Mutations in a nanobody against Caulobacter acyl carrier protein

The target is an acyl carrier protein from Caulobacter, or possibly one domain of it. The site is a helical stretch of exposed hydrophobic and acidic side chains, together with its adjoining loops. Every structure and outcome here is computed rather than measured, with binding judged from the modelled interface.

Target sequence: MPLEVIEGDCARLSPDGLAPDDPVVATVAAFVLQTLQPYAPAGQIVTPTTDITTDLHIDSLSVMNAVLDIEDRFDISVPLNRLAQFRTAEDLAAYIVSRLGKH

Starting nanobody: EVQLVESGGGLVQTGGSLRLSCTASGSISSFRFMGWYRQVPGTQYELVAGITSGGRLIYEDSVKGRFTISRDNAKNTLYLQMNSLKPEDTGMYYCAGVYKEDGSKSWGQGTQVTVSS

A model of the two together, with the target as the first chain:
């Protein structure tokens, strides 16, 4: 578990994604992939480019569970049912990084 | 674990109202999220309305302004007040919850809502 959340400028910068060497970014990305992995078809590994809406089998109640897990892990507020707005796992991770330190 | 039992469904005319209740066999404060889902036969379940332990509310766009979700922690009951009902609201309505402790899920057996023209 990370001991500290980095505050400051939003990490939402460019379409080429996040700065993967940043320890905060790495921690967020890893948690997102882990949280989504149970919903992947058997044998398929969730990656940053995995399309949340088309590549995963995630129902509405599980969406709420995933959102709440993210909120608890990073101490942030996410508009509920937000997962439907993100195309890929890395899009979700970028959003989470942008929300760190904000409520 | 906690059993959820829905009631209050029935047959109602277009424009009418129903109030659904979901009574839990234990404390509903154990849930991080509770919600009402509906299914028209041959379709997937869709979230109609939800409430988090912190009181944040979610409504499907088609029910906003017509339906109201609420809860009574002392009675361990979740409610759905359904006003201005339309035939497209017809379906089986399920109460569901996600536990705070481990994220496990609980579902009720459902209550039928039928809206006639």
């Amino acid at each position: 578990m990370p001991l500290e959340v980095i505050e400051g400028d939003c990490a939402r910068l460019s379409p080429d994604g996040l700065a993967p060497d940043d320890p905060v970014v790495a921690t967020v990305a890893a948690f997102v992939l882990q949280t989504l992995q149970p919903y992947a078809p058997a044998g398929q590994i969730v990656t940053p480019t995995t399309d949340i809406t088309t590549d995963l089998h995630i129902d509405s109640l599980s969406v709420m569970n995933a959102v709440l897990d993210i909120e608890d892990r990073f101490d942030i507020s996410v508009p509920l049912n937000r997962l439907a707005q993100f195309r890929t796992a890395e899009d979700l991770a970028a959003y989470i990084v942008s929300r760190l330190g904000k409520h | 674990e906690v059993q959820l039992v829905e009631s209050g469904g029935g047959l109602v005319q277009t424009g009418g109202s129903l109030r659904l209740s979901c009574t839990a066999s234990g404390s509903i404060s154990s849930f991080r999220f509770m919600g009402w889902y509906r299914q028209v036969p041959g379709t997937q379940y869709e979230l109609v309305a939800g409430i988090t332990s912190g009181g944040r509310l979610i409504y499907e766009d088609s029910v906003k302004g017509r339906f109201t979700i609420s809860r009574d922690n002392a009675k361990n009951t979740l409610y759905l007040q359904m006003n201005s009902l339309k035939p497209e609201d017809t379906g089986m309505y399920y109460c569901a919850g996600v536990y705070k402790e481990d994220g496990s899920k609980s579902w009720g057996q459902g209550t039928q809502v039928t809206v006639s023209s």

Numbering is sequential along each chain and follows no antibody scheme. In the starting model, the binder's Phe33, Tyr37, Ala96, Val98, Lys105 and Trp107 surround the target's Leu61. The binder's Arg32 and Arg56 face acidic residues further along the helix, and its Ile58 rests against the target's Met64 and Leu80. Each variant is made from the running best and compared with it.

R56K/K105V ranks worse than the starting design. Before the change, Arg56 in CDR2 forms a salt bridge with the target's Glu71 and lies against Leu80, while Lys105 in CDR3 leans on the target's Leu61 and hydrogen-bonds to Ser62. The variant has no reliably placed complex. Lysine keeps arginine's charge with less reach, and valine cannot hydrogen-bond through its side chain, so either mutation could be responsible.

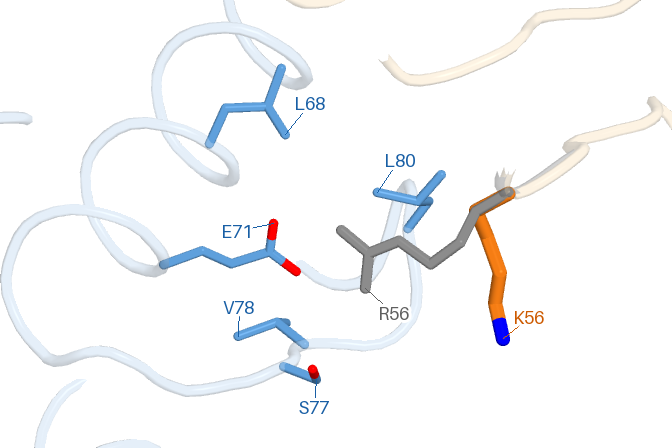
R56K overlaid on the earlier pose near the target's Glu71 and Leu80, with the old side chain gray, the new one orange and target residues blue. In every panel, a dashed line is a polar contact in that particular model; only those that persist from model to model count as bonds in the text.

V98W is predicted to be harmful. Val98 in CDR3 fits against the target's Leu61 and Asn65, and with tryptophan there the model settles on no clear binding mode. The large indole ring probably needs more room than this spot allows.

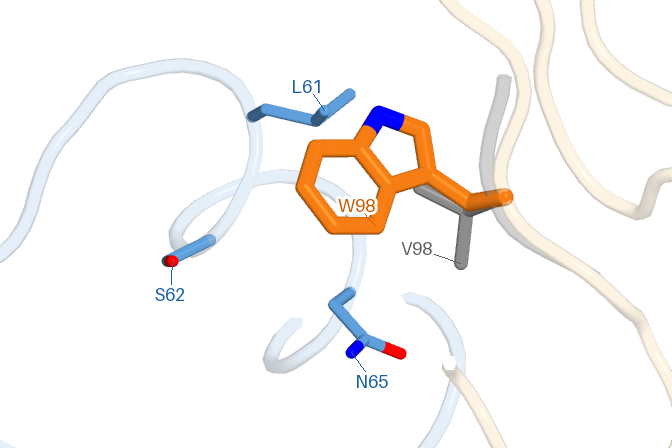
V98W overlaid on the earlier pose, with the target's Leu61, Ser62 and Asn65.

R32Y/R56W is expected to be a weaker binder. Arg32 in CDR1 makes salt bridges with the target's Asp69 and Asp72, hydrogen-bonds to Asn65 and the Leu68 backbone, and rests on Leu68. Neutral aromatics can replace neither its ionic pairing nor that of Arg56, which may be why the docking becomes uncertain. The two effects cannot be separated here.

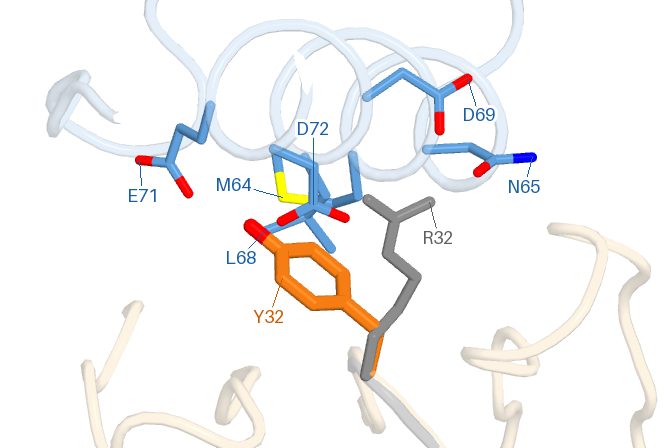
R32Y overlaid on the earlier pose, near the target's Asn65, Leu68, Asp69 and Asp72.

G103L ranks worse. Gly103 in CDR3 hydrogen-bonds through its backbone to the target's Asn65, whereas the leucine variant yields no trustworthy pose. A branched hydrophobic group may be a poor neighbor for the target's polar Asn65 and charged Asp69.

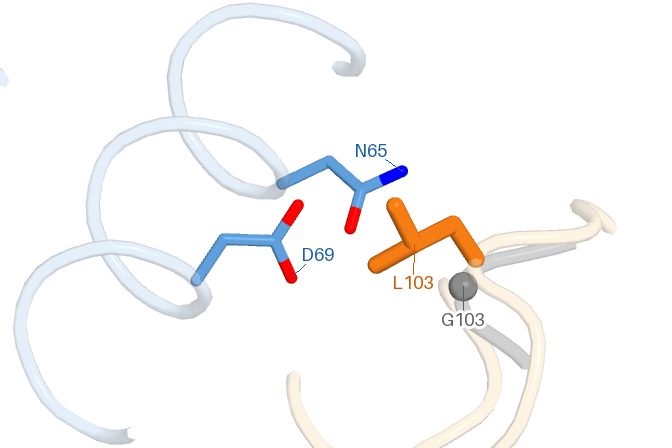
G103L overlaid on the earlier pose, beside the target's Asn65 and Asp69.

T52A is predicted to be harmless, ranking about level with the starting design, which remains the running best. Thr52 in CDR2 only grazes the target's Leu80, and alanine makes no consistent contact. The threonine appears to contribute little.

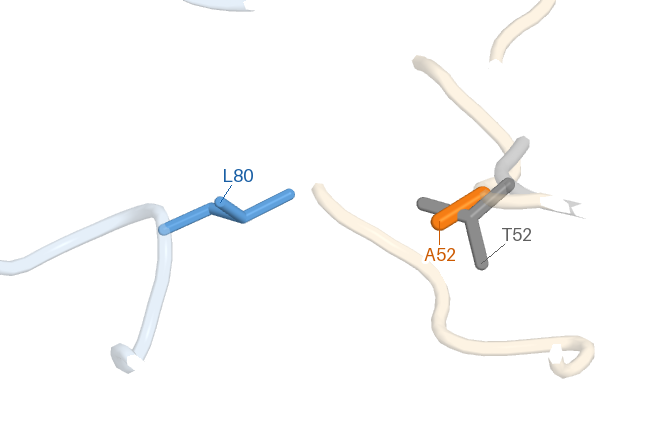
T52A, shown with the target's Leu80.

R56L is predicted to weaken binding. Leucine could in principle pack against the target's Leu80 as Arg56 does, but it cannot pair with Glu71, and the model no longer places the binder with confidence. This single mutation suggests that hydrophobic contact alone is insufficient at position 56.

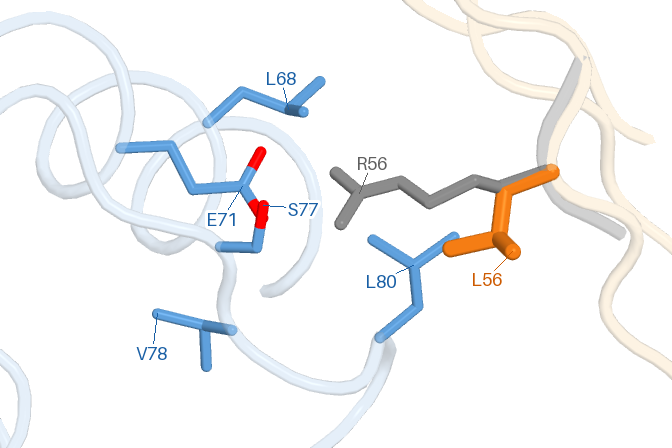
R56L overlaid on the earlier pose, near the target's Glu71 and Leu80.

G103K is expected to be a stronger binder and becomes the running best. Lys103 keeps glycine's backbone hydrogen bond to the target's Asn65, and its side chain lies against Asp69 and forms a salt bridge with it. Set beside G103L, this suggests that the position has room for a side chain, provided it suits the acidic surface.

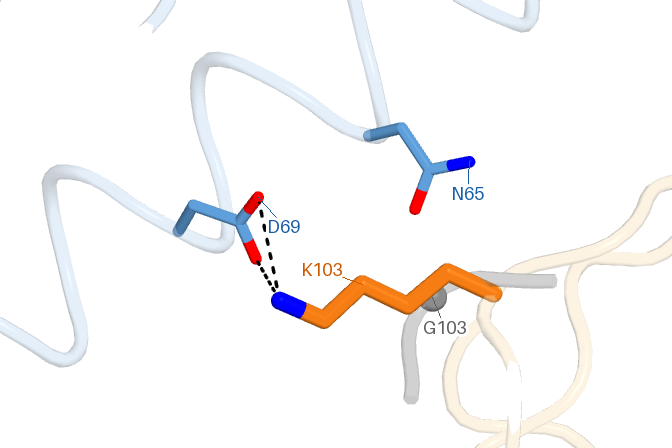
G103K, shown with the target's Asn65 and Asp69.

K105Y ranks below the running best. In that design, Lys105 has a salt bridge with the target's Asp59 as well as its contacts with Leu61 and Ser62. Tyrosine still rests on Leu61, but offers Asp59 only a hydrogen bond and loses Ser62. The binder's Phe33 also comes away from Leu61, and its Val98 from Leu61 and Asn65. The ring seems to sacrifice a charge pair and disturb the neighboring packing too.

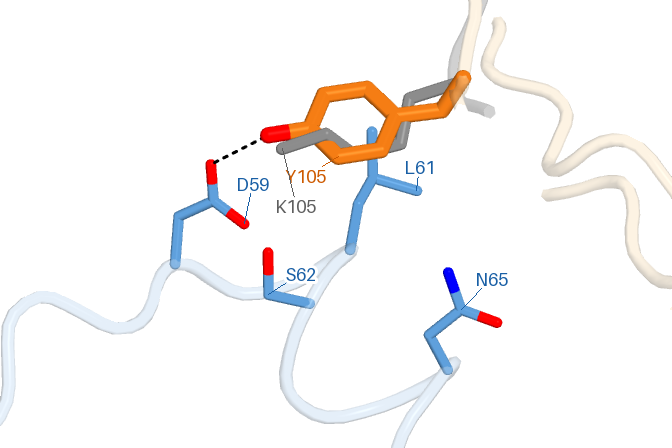
K105Y, shown with the target's Asp59, Leu61, Ser62 and Asn65.

R32N ranks far worse. The complex becomes poorly defined without Arg32's contacts to the target's Asn65, Leu68, Asp69 and Asp72. Asparagine can hydrogen-bond, but it is short and neutral, so it is unlikely to engage both aspartates.

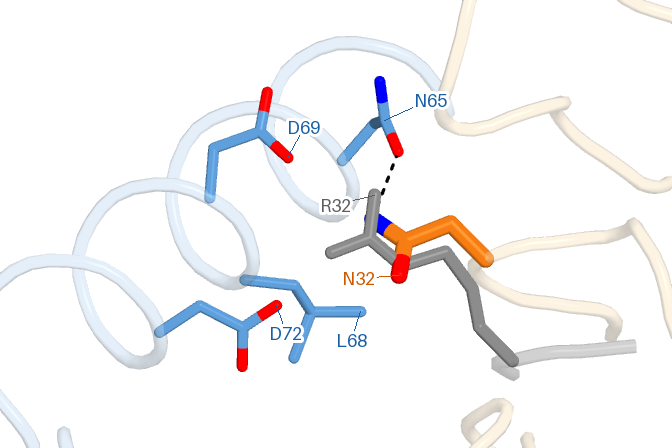
R32N, shown with the target's Asn65, Leu68, Asp69 and Asp72.

R32K is also expected to be a much weaker binder. Although lysine keeps the positive charge, no dependable pose emerges. The likely difference is arginine's broad, flat guanidinium group, which can share hydrogen bonds among the target's Asn65, Asp69 and Asp72 more readily than a single amino group can.

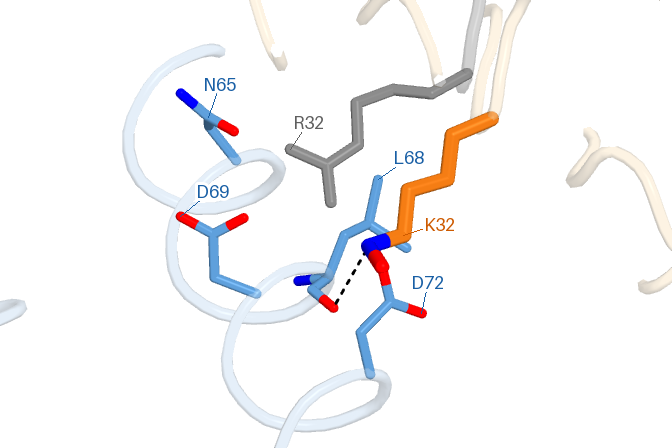
R32K, with the target's Asn65, Leu68, Asp69 and Asp72 drawn.

T52V is predicted to be helpful and joins G103K in the running best. Thr52 just brushes the target's Leu68 in the preceding model, while valine packs against it. Swapping a hydroxyl for a methyl keeps the shape and plausibly gives the leucine a better hydrophobic partner, one that alanine would be too short to supply.

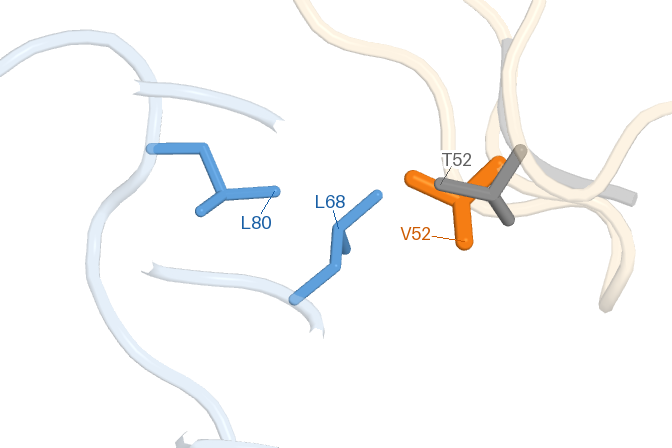
T52V, shown with the target's Leu68 and Leu80.

R32W/V98F ranks far below the running best. It removes Arg32's bonds to the target's aspartates and puts a ring where Val98 meets the target's Leu61 and Asn65. The binder's placement is left unresolved. Earlier single mutations at both positions also rank worse, so both changes may contribute.

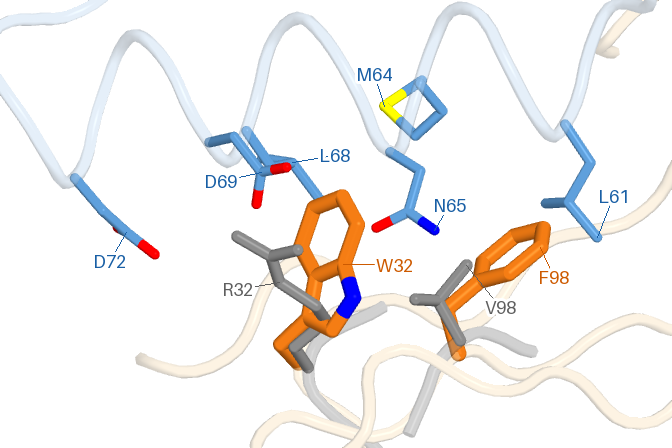
R32W/V98F overlaid on the earlier pose, near the target's Leu61, Asn65, Leu68, Asp69 and Asp72.

R32F is predicted to be very harmful. Phenylalanine might cover the target's Leu68, but it has no charge or hydrogen-bond donor for Asn65, Asp69 and Asp72, and the model finds no convincing complex. Together with R32N and R32K, this points to a need for arginine's combination of reach, charge and bonding geometry.

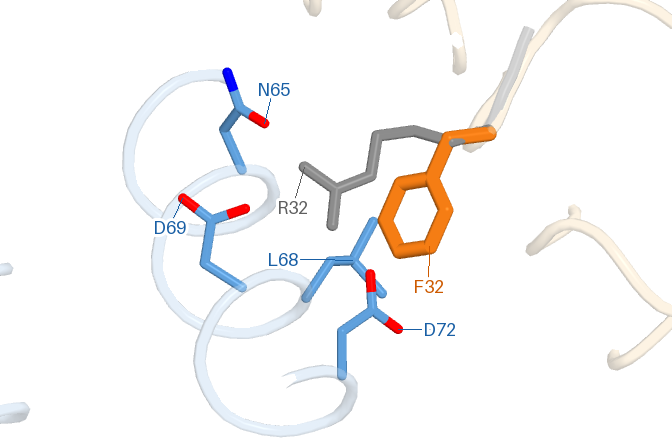
R32F overlaid on the earlier pose, with the target's Asn65, Leu68, Asp69 and Asp72.

G97I/V98T is expected to be a much stronger binder, and both CDR3 mutations are carried into the running best. Thr98 keeps valine's packing on the target's Leu61 and Asn65 while adding a hydrogen bond to Asn65, a good match for a spot that is part hydrophobic and part polar. Ile97, like the glycine before it, hardly reaches Leu61, so its direct contacts explain little.

The interface also shifts elsewhere. New hydrogen bonds link the binder's Arg32 to the target's Asn65 backbone, the binder's Arg56 to the target's Ser77, and the binder's Tyr59 backbone to the target's Asn81. Meanwhile, the binder's Val52 eases off the target's Leu68, and its Lys103 stops packing on Asp69 but keeps the salt bridge. Neither mutation alone can be credited with the gain.

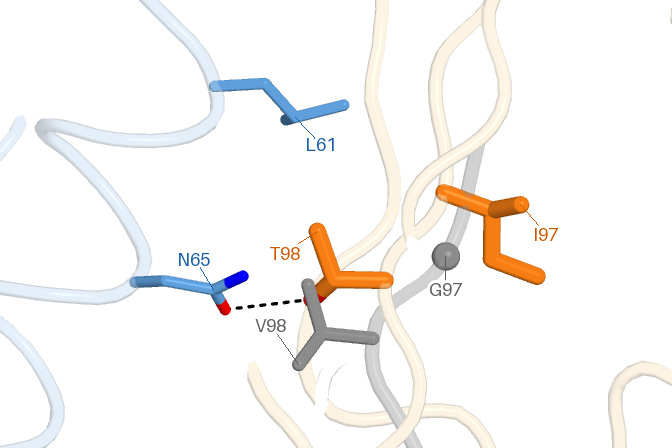
G97I/V98T, shown with the target's Leu61 and Asn65.

T98R ranks far worse. Thr98 sits closely against the target's Leu61 and Asn65, and with arginine in its place the predicted docking is unreliable. Given the tryptophan result, size is the likely problem, even though a positive charge suits other parts of this surface.

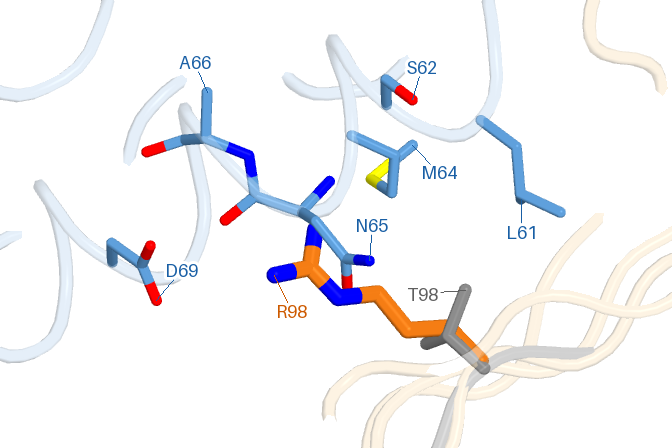
T98R overlaid on the earlier pose, near the target's Leu61, Ser62, Met64, Asn65 and Asp69.

V52T/T98V is expected to be a weaker binder than the running best. It restores two starting residues while keeping Ile97 and Lys103. Val98 still packs on the target's Leu61 but loses both the hydrogen bond and the packing with Asn65. At position 52, faint contact with the target's Leu68 and Leu80 dwindles to Leu80 alone. This is consistent with a useful Thr98 hydroxyl, although the change at 52 may share the cost.

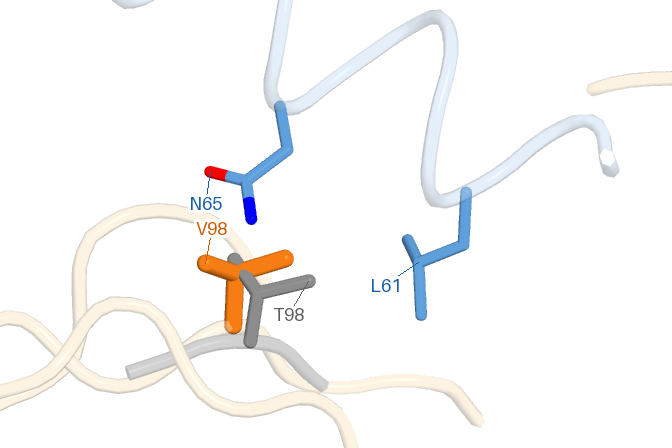
T98V, shown with the target's Leu61 and Asn65.

The best design overall carries T52V/G97I/V98T/G103K. It ranks far better than the start, and its interface is predicted with confidence.

Final nanobody: EVQLVESGGGLVQTGGSLRLSCTASGSISSFRFMGWYRQVPGTQYELVAGIVSGGRLIYEDSVKGRFTISRDNAKNTLYLQMNSLKPEDTGMYYCAITYKEDKSKSWGQGTQVTVSS

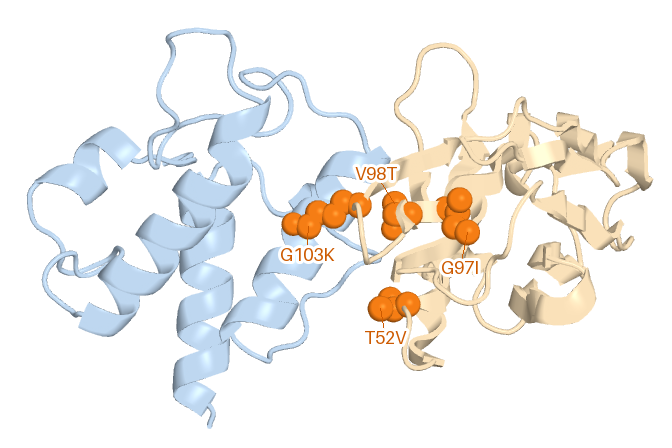
The whole final complex, with the target pale blue, the binder pale orange and the side chains that differ from the start as orange spheres.

The predictions favor a binder that encloses the target's Leu61 and meets the surrounding acidic residues with long, positive side chains. The binder's Phe33, Tyr37, Ala96 and Trp107 supply much of that enclosure, and its Ile58 rests on the target's Leu80 and Asn81, though none of these is tested by mutation. Arginine at binder position 32 is the clearest preference, pairing with the target's Asp69 and Asp72. The models also favor the binder's Arg56 for Glu71, Lys103 for Asp69, and Lys105 for Asp59 and Ser62.

Binder position 98 does best with a compact side chain, and threonine can both pack on the target's Leu61 and hydrogen-bond to Asn65. Valine is preferred at 52, near the target's Leu68, although that contact is faint in the final model. Ile97 belongs to the best combination, but its own contribution is unresolved. At the edge of the site, the target's Arg82 pairs with the binder's Asp61 but also lies near the like-charged Lys64 of the binder, an untested possible repulsion.

The predictions argue against replacing Arg32, even with lysine, against bulky residues at 98, and against leucine at 103. More broadly, they disfavor trading the binder's positive charges for aromatic or hydrophobic side chains wherever those charges face the target's acids.